User: The target is a HicB-like antitoxin domain-containing protein from a toxin-antitoxin system, possibly just one domain of it.

Target sequence: MYRFLIVIEKAETNYAAYSPDLPGCVATGKTREEAEEQMHEAIAFHIEGMKEDGLPIPQACSSASWVLV

Starting minibinder: SRLKEIVLQHFREYMRSLRKALERLLRRYGADELLRLAEELARDMDRMSHEEKVRALKRMAELARELVEKAGPGNGRANRFYRMVSRIYAIMRQ

Backbone model:
């Protein structure tokens, strides 16, 4: 279906999630797992809304990589 | 903080891409103060203090809750906007 990169960051009291390819899709959670779950729901809701508005679904074009230094 | 800057840029980009649809929704339900605050935050965030931004987001979240009540739980755009603002506010006030 659709795959979007999400980024989960530790915030002061919880975790926050966002996606580089989906402006306005933000979620929080008490744990990383909860933030990921909330982000999944937020993305699904956002995509549904774009379909309802007749807008093209953004192309997922971000990826993550790790390097050792 | 970098996270706070990121979420505010997400708000700005949301306003840039979805402003017309949001504006139609807000005017339909008489939410003119909410529209004004959203446009002001997106326009002016680089010269607003942290406290000013937090206060604006708090007020926007309160007004967005009222919008959801007026528009009904099935109005997806109202609910998406409310959830976005509330989550950004929660991050910003930390």
């Amino acid at each position: 279906m659709y795959r979007f990169l999400i980024v989960i960051e530790k915030a002061e009291t919880n975790y926050a999630a966002y996606s580089p390819d989906l402006p306005g899709c933000v979620a929080t959670g008490k744990t990383r797992e909860e933030a990921e779950e909330q982000m999944h729901e937020a993305i699904a809701f956002h995509i549904e809304g774009m379909k309802e508005d007749g807008l093209p679904i953004p192309q997922a074009c971000s990826s993550a990589s790790w390097v050792l230094v | 903080s970098r996270l706070k800057e990121i979420v505010l840029q997400h708000f700005r980009e949301y306003m840039r891409s979805l402003r017309k649809a949001l504006e139609r929704l807000l005017r339909r339900y008489g939410a003119d103060e909410l529209l004004r605050l959203a446009e002001e935050l997106a326009r002016d965030m680089d010269r607003m203090s942290h406290e000013e931004k937090v206060r604006a987001l708090k007020r926007m979240a309160e007004l967005a809750r009222e919008l959801v009540e007026k528009a009904g739980p099935g109005n997806g755009r109202a609910n998406r906007f409310y959830r976005m603002v509330s989550r950004i506010y929660a991050i910003m006030r930390q």

What site does the binder cover?

Advisor: Binder helix 1 lies over target Ala16, Tyr18 and the loop at Pro23 and Gly24. Binder helix 4 runs from target Val26 and Thr28 to the target helix bearing Gln38, Phe45 and Asp53. All structures and binding outcomes here are predicted rather than measured. Each step edits the best binder so far, called the reference.

User: Binder Ile6 rests against target Tyr18. Does I6E tend to improve or spoil binding?

Advisor: It tends to spoil predicted binding, and no reliable pose emerges. A charged carboxylate is probably a poor substitute for hydrocarbon against that ring. The start remains the reference.

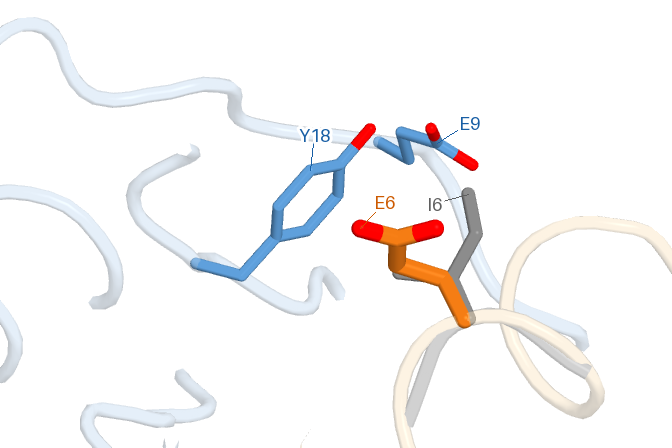
I6E is overlaid on the earlier pose near target Glu9 and Tyr18, with the old side chain gray, the new one orange and target residues blue. Throughout, dashed lines are the polar contacts of just the one model drawn; some don't hold up in repeat predictions, and the text doesn't count them.

User: Binder Arg80 lies against target Phe45 and Gly49 and forms a salt bridge with Asp53. How does R80Q affect the favorability of binding?

Advisor: It goes up in the prediction, making this the reference. Gln80 sits against target Phe45 and His46, while binder Tyr14 replaces His10 against target Pro23. A shorter, neutral side chain may suit these rings well enough to outweigh the lost salt bridge.

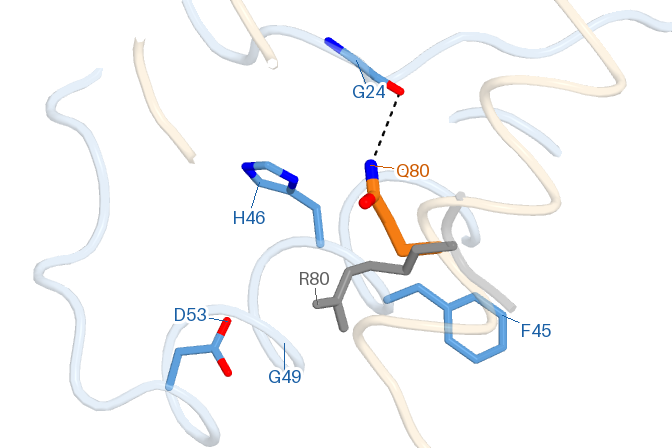
R80Q is shown with target Gly24, Phe45, His46, Gly49 and Asp53.

User: Binder Ser17, Arg24 and Gly74 only graze target Pro23, Asp53 and Glu52, respectively. Any benefit from S17G, R24K and G74Y together?

Advisor: None. They are a large predicted liability and are dropped. The binder cannot be placed with confidence. Glycine may destabilize helix 1, but no single edit can be blamed.

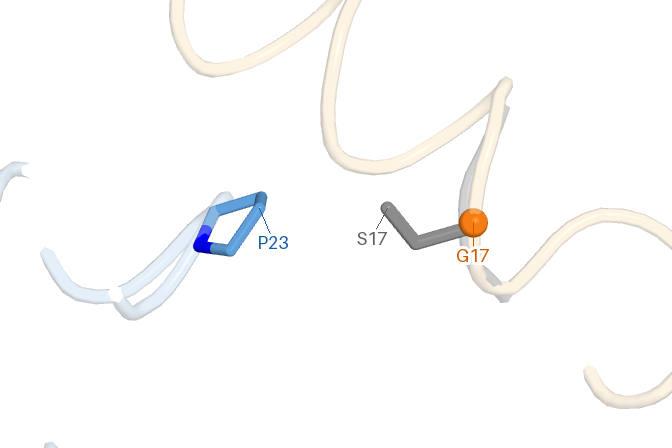
S17G is overlaid on the earlier pose beside target Pro23.

User: Does R24Y alone cost anything, given how lightly binder Arg24 meets target Asp53?

Advisor: Yes, predicted binding weakens, so the reference stands. There is no dependable pose to explain why, though arginine's charge and reach may help near this acidic patch.

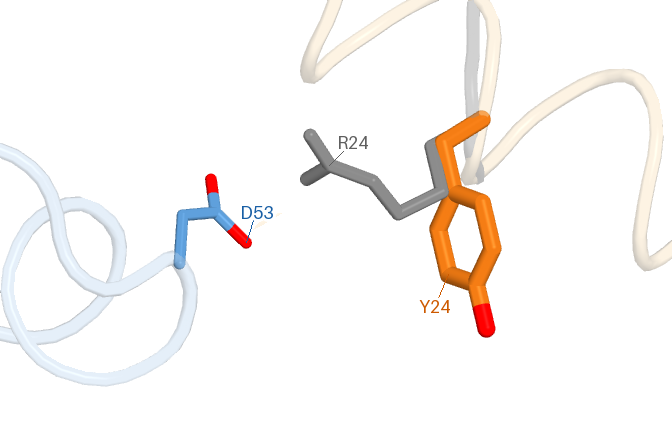
R24Y is overlaid on the earlier pose beside target Asp53.

User: Binder Leu3 nestles against target Ala11 and Ala16. What happens with L3A?

Advisor: Predicted binding falls sharply, and Leu3 stays. The variant's placement is uncertain. These small target residues probably need a long nonpolar partner to fill the space above them.

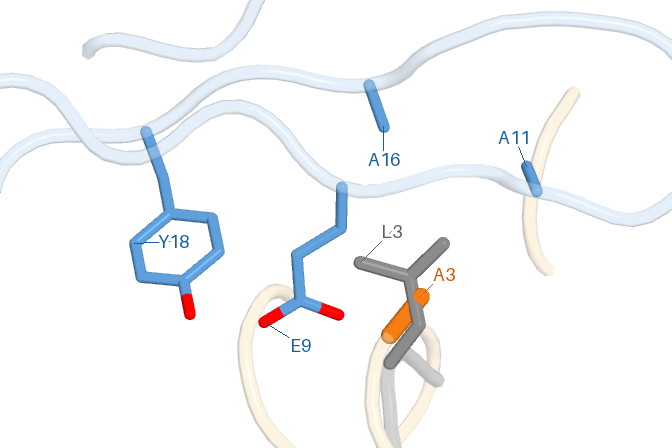
L3A is overlaid on the earlier pose near target Glu9, Ala11, Ala16 and Tyr18.

User: Binder Arg87 covers target Val26 and Ala27, hydrogen bonding to Gln38 and the Val26 backbone. Does R87A improve or spoil binding?

Advisor: It greatly improves predicted binding and becomes the reference. Ala87 still touches target Val26 and Ala27. Binder Leu3 gains target Tyr18, and binder His10 gains target Val26 and Pro23, which binder Tyr14 leaves. Removing a bulky charge from this nonpolar patch probably lets both helices settle better.

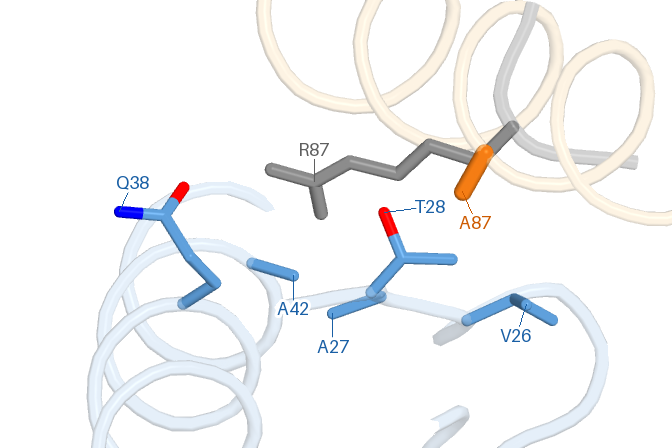
R87A is shown with target Val26, Ala27, Thr28, Gln38 and Ala42.

User: Binder Tyr14 and Met84 press on target Gly24, and binder Asn75 brushes target Glu52. How do Y14S, N75K and M84S affect favorability?

Advisor: It goes far down in the prediction, so none is kept. Ser84 hydrogen bonds to the target Gly24 backbone, while Ser14 and Lys75 hardly reach the target. Small polar side chains may leave the loop poorly covered, though the edits' effects cannot be separated.

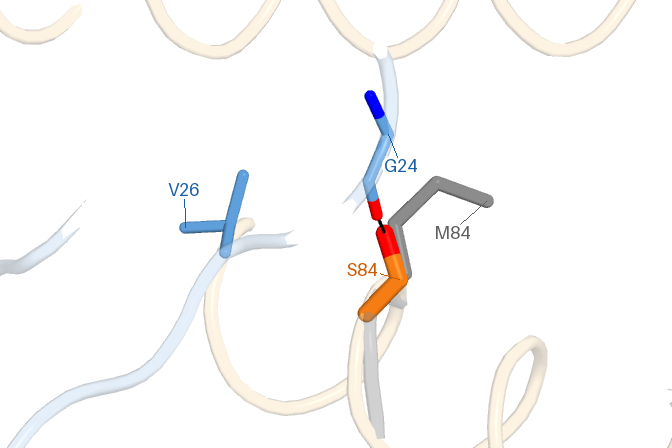
M84S is shown with target Gly24 and Val26.

User: Binder Ala21 touches target Asp53, and binder Ala90 has no lasting contact. Binder Arg83 lies on target Phe45, pairs with Glu41 and hydrogen bonds to Gln38. Any benefit from A21P, R83M and A90D?

Advisor: Yes, a predicted benefit, and all three enter the reference. Pro21 still touches target Asp53, Met83 spreads over target Gln38, Glu41, Ala42 and Phe45, and Asp90 hydrogen bonds to target Asn14 and Thr28. Nonpolar packing or the new polar bonds could be responsible, but neither is isolated.

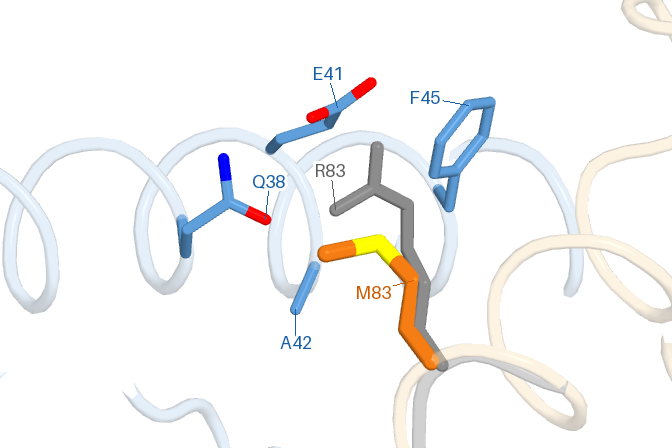
R83M is shown with target Gln38, Glu41, Ala42 and Phe45.

User: Binder Arg2 forms a salt bridge with target Glu9, binder Arg77 engages target His46, Gly49, Glu52 and Asp53, and binder Met84 covers target Gly24. Do R2E, R77S and M84V cost anything?

Advisor: Yes, much predicted binding is lost, and the reference stands. Glu2 has no stable partner, Ser77 only skims the target helix, and Val84 still meets target Gly24. Binder Gln80 loses a hydrogen bond to that glycine's backbone. Repulsion from target Glu9, lost reach at binder position 77 and valine's weaker helix preference could each contribute.

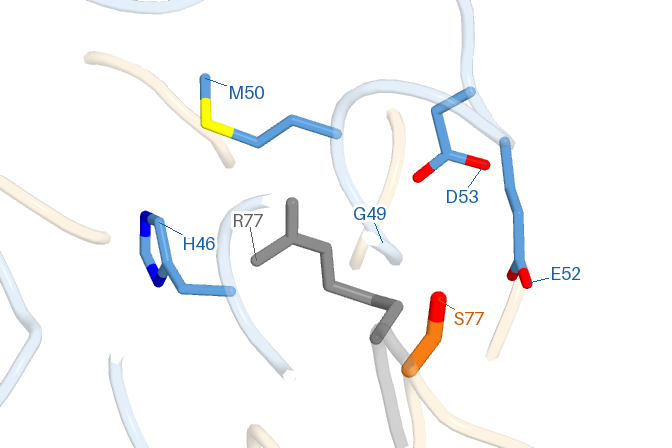
R77S is shown with target His46, Gly49, Met50, Glu52 and Asp53.

User: Gly74, in a binder loop, scarcely meets target Glu48 and Glu52. What happens with G74K?

Advisor: Predicted binding stays put, as does the reference. Lys74 only brushes target Glu52, so its charge probably remains in water without forming a stable pair.

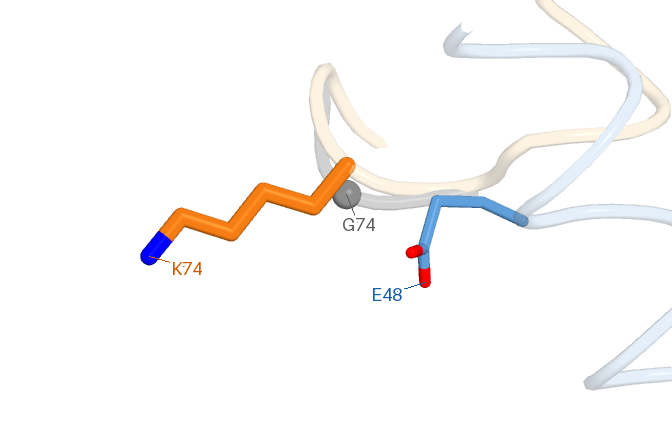
G74K is shown with target Glu48.

User: Binder Tyr14 leans on target Gly24. Does Y14A improve or spoil binding?

Advisor: It seems to do neither in the prediction and is not kept. Ala14 makes only faint contact, and binder His10 trades target Gly24 and Val26 for Tyr18. The binder's tyrosine looks dispensable, hinting that its removal was not the main trouble in the step containing M84S.

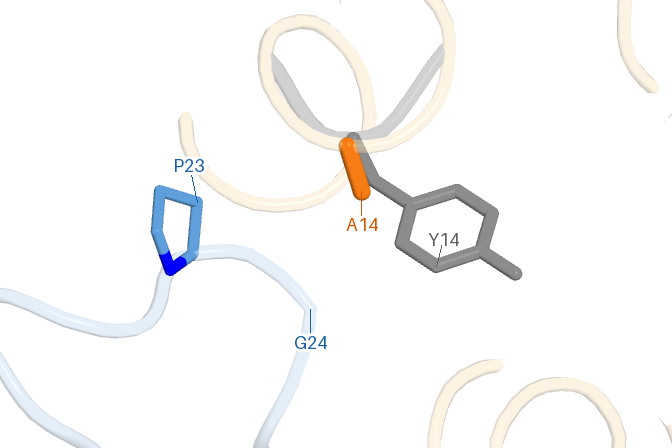
Y14A is shown with target Pro23 and Gly24.

User: Binder Arg77 bridges to target Asp53 and also contacts His46, Gly49 and Glu52. How does R77T affect favorability?

Advisor: Computed favorability is essentially unaffected, and the reference stays. Thr77 hydrogen bonds to target Asp53, while binder Arg24 takes over the salt bridge, which may compensate.

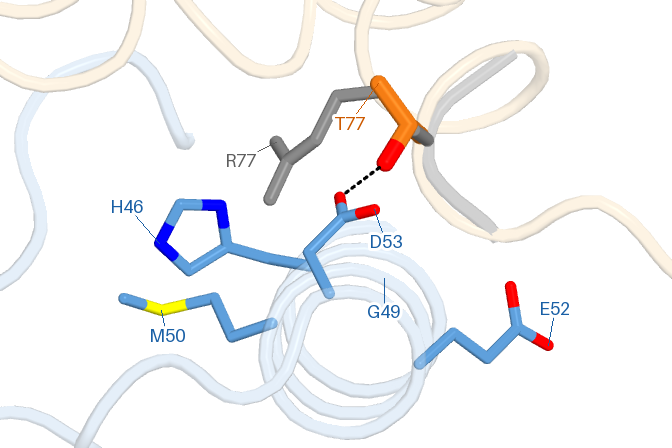
R77T is shown with target His46, Gly49, Met50, Glu52 and Asp53.

User: Binder Val7 grazes target Val26, while binder Leu18 and Met84 rest on target Met50 and Gly24, respectively. Any benefit from V7E, L18Y and M84L?

Advisor: None. The set is a predicted liability and is dropped. Tyr18 reaches target His46, Met50 and Leu55, Leu84 retains target Gly24, and Glu7 makes little contact. However, binder Leu3 and Ile6 both leave target Tyr18. Helix 1 may be shifting unfavorably, though the responsible edit is unclear.

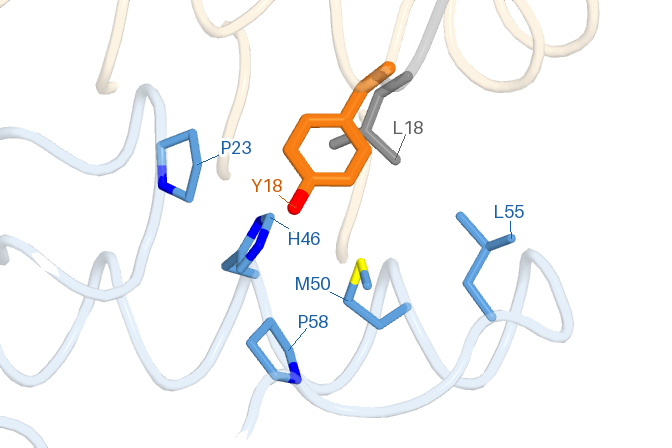
L18Y is shown with target Pro23, His46, Met50, Leu55 and Pro58.

User: Binder Asn79 sits against target Phe45. Does N79Q cost anything?

Advisor: No cost; predicted binding holds, and the reference is unchanged. Gln79 meets the same ring, suggesting that either amide length fits.

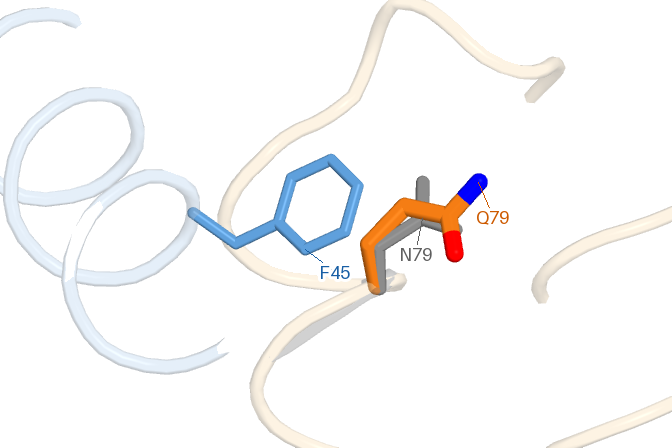
N79Q is shown with target Phe45.

User: Binder Leu18 and Asn79 touch target Met50 and Phe45, respectively, and the binder Gly76 backbone hydrogen bonds to target Glu52. What happens with L18M, G76A and N79Q?

Advisor: Binding is expected to stay put, so the reference does too. Met18 spans target His46, Met50 and Leu55, Ala76 meets target Phe45 and Glu48, and Gln79 keeps target Phe45. Losses elsewhere, including binder Arg2's salt bridge, may offset the added packing.

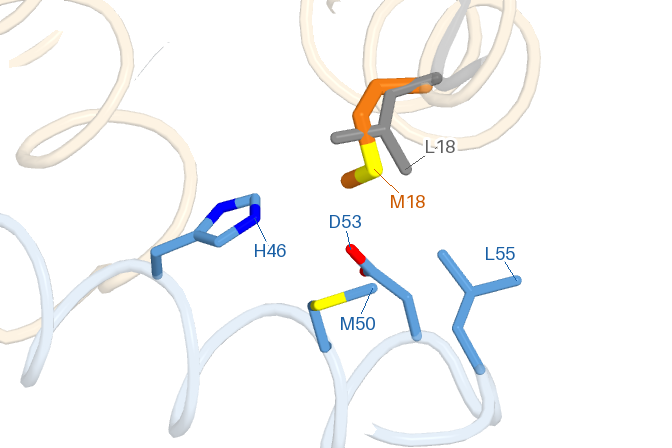
L18M is shown with target His46, Met50, Asp53 and Leu55.

User: Binder Arg2, Pro21 and Gly76 contact target Glu9, Asp53 and Glu52, respectively. Do R2H, P21Q and G76M improve or spoil binding?

Advisor: Neither, by the prediction, and they are not carried forward. His2 loses the salt bridge, Gln21 touches target Asp53 and Leu55, and Met76 lies over target Phe45, Glu48 and Glu52. These positions may be tolerant, or gains and losses may cancel.

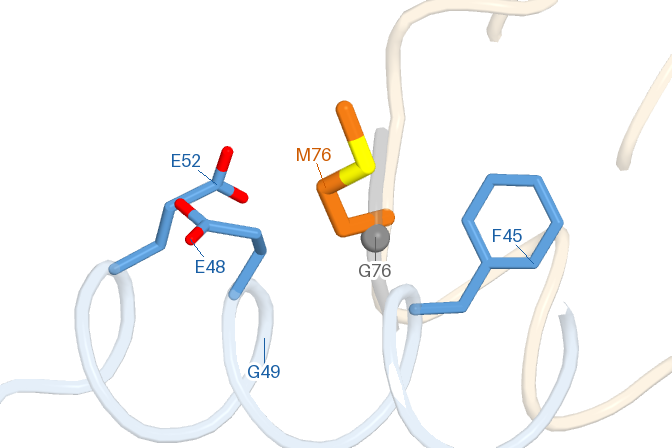
G76M is shown with target Phe45, Glu48, Gly49 and Glu52.

User: The binder's terminal Gln94 hydrogen bonds to target Glu12, Thr13 and Asn14. How does Q94S affect favorability?

Advisor: It is about the same in the prediction, so Gln94 stays. Ser94 hardly reaches that loop. Hydrogen bonds at a flexible chain end probably offer little advantage over bonds to water.

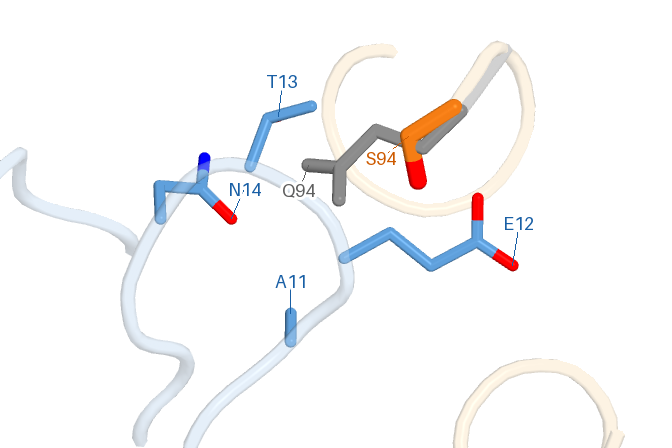
Q94S is shown with target Ala11, Glu12, Thr13 and Asn14.

User: Binder Met83 covers the target helix around Ala42, binder Ile91 rests on target Ala16 and Thr28, and binder Gln94 holds the target loop around Thr13. Any benefit from M83Q, I91T and Q94L?

Advisor: None. Predicted binding weakens, and the reference stands. Gln83 bonds to the target Gln38 backbone and touches Ala42 but leaves Glu41 and Phe45. Thr91 and Leu94 make only glancing contact. Since binder Gln94 seems dispensable, lost nonpolar packing at 83 or 91 is the likelier cause.

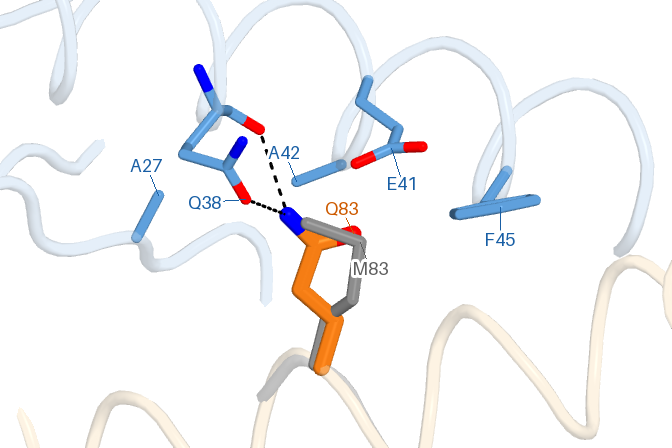
M83Q is shown with target Ala27, Gln38, Glu41, Ala42 and Phe45.

User: Binder Asp90 hydrogen bonds to target Asn14 and Thr28. Does D90E cost anything?

Advisor: No cost; modelled binding holds, and Asp90 stays. Glu90 keeps only the bond to target Thr28, suggesting that the one to Asn14 is not essential.

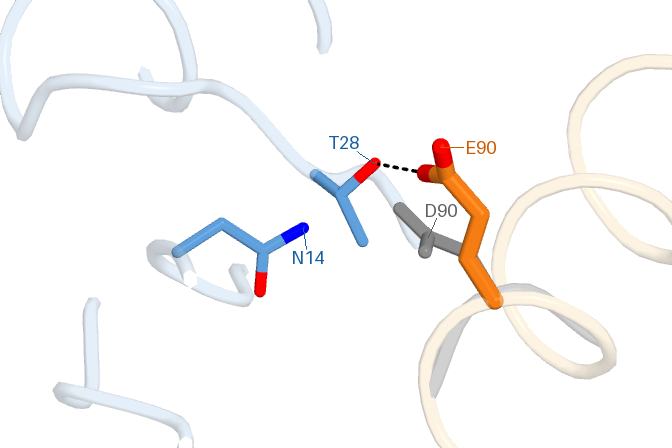
D90E is shown with target Asn14 and Thr28.

User: Which design comes out best overall?

Advisor: The reference carrying A21P, R80Q, R83M, R87A and A90D. It is predicted to bind far better than the start, with a confidently modelled interface.

Its sequence: SRLKEIVLQHFREYMRSLRKPLERLLRRYGADELLRLAEELARDMDRMSHEEKVRALKRMAELARELVEKAGPGNGRANQFYMMVSAIYDIMRQ

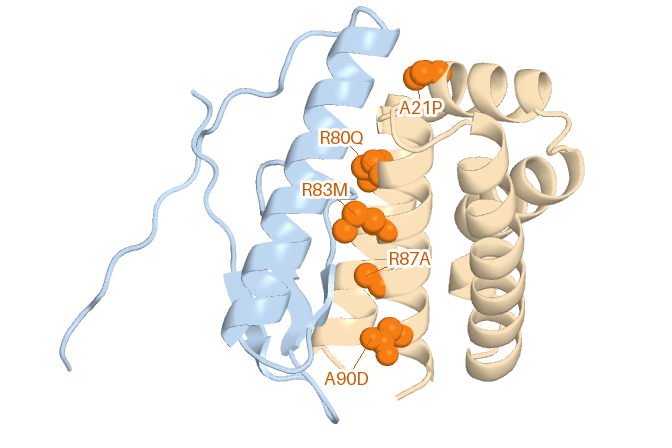
The whole final complex is shown with the target pale blue, the binder pale orange and side chains that differ from the start as orange spheres.

User: What does this target want from a binder?

Advisor: On binder helix 1, the predictions favor sizeable nonpolar side chains, Leu3 and Ile6, against the target surface around Ala16 and Tyr18. On helix 4, they favor a small Ala87 over target Val26 and Ala27 and a neutral Gln80 beside target Phe45 and His46. Single edits support each of these, along with keeping binder Arg24 over tyrosine.

Evidence from grouped edits is less certain. It favors binder Met83 on the target helix, binder Met84 over target Gly24, and binder Ile91 and an acidic residue at 90 beside target Thr28. Binder positions 14, 74, 77, 79 and 94 each tolerate at least one substitution, even where hydrogen bonds disappear.

The predictions argue against glutamate at binder position 6, shrinking position 3, and arginine at 80 or 87, however attractive its polar contacts look. They appear to reward a close fit more than added salt bridges or hydrogen bonds.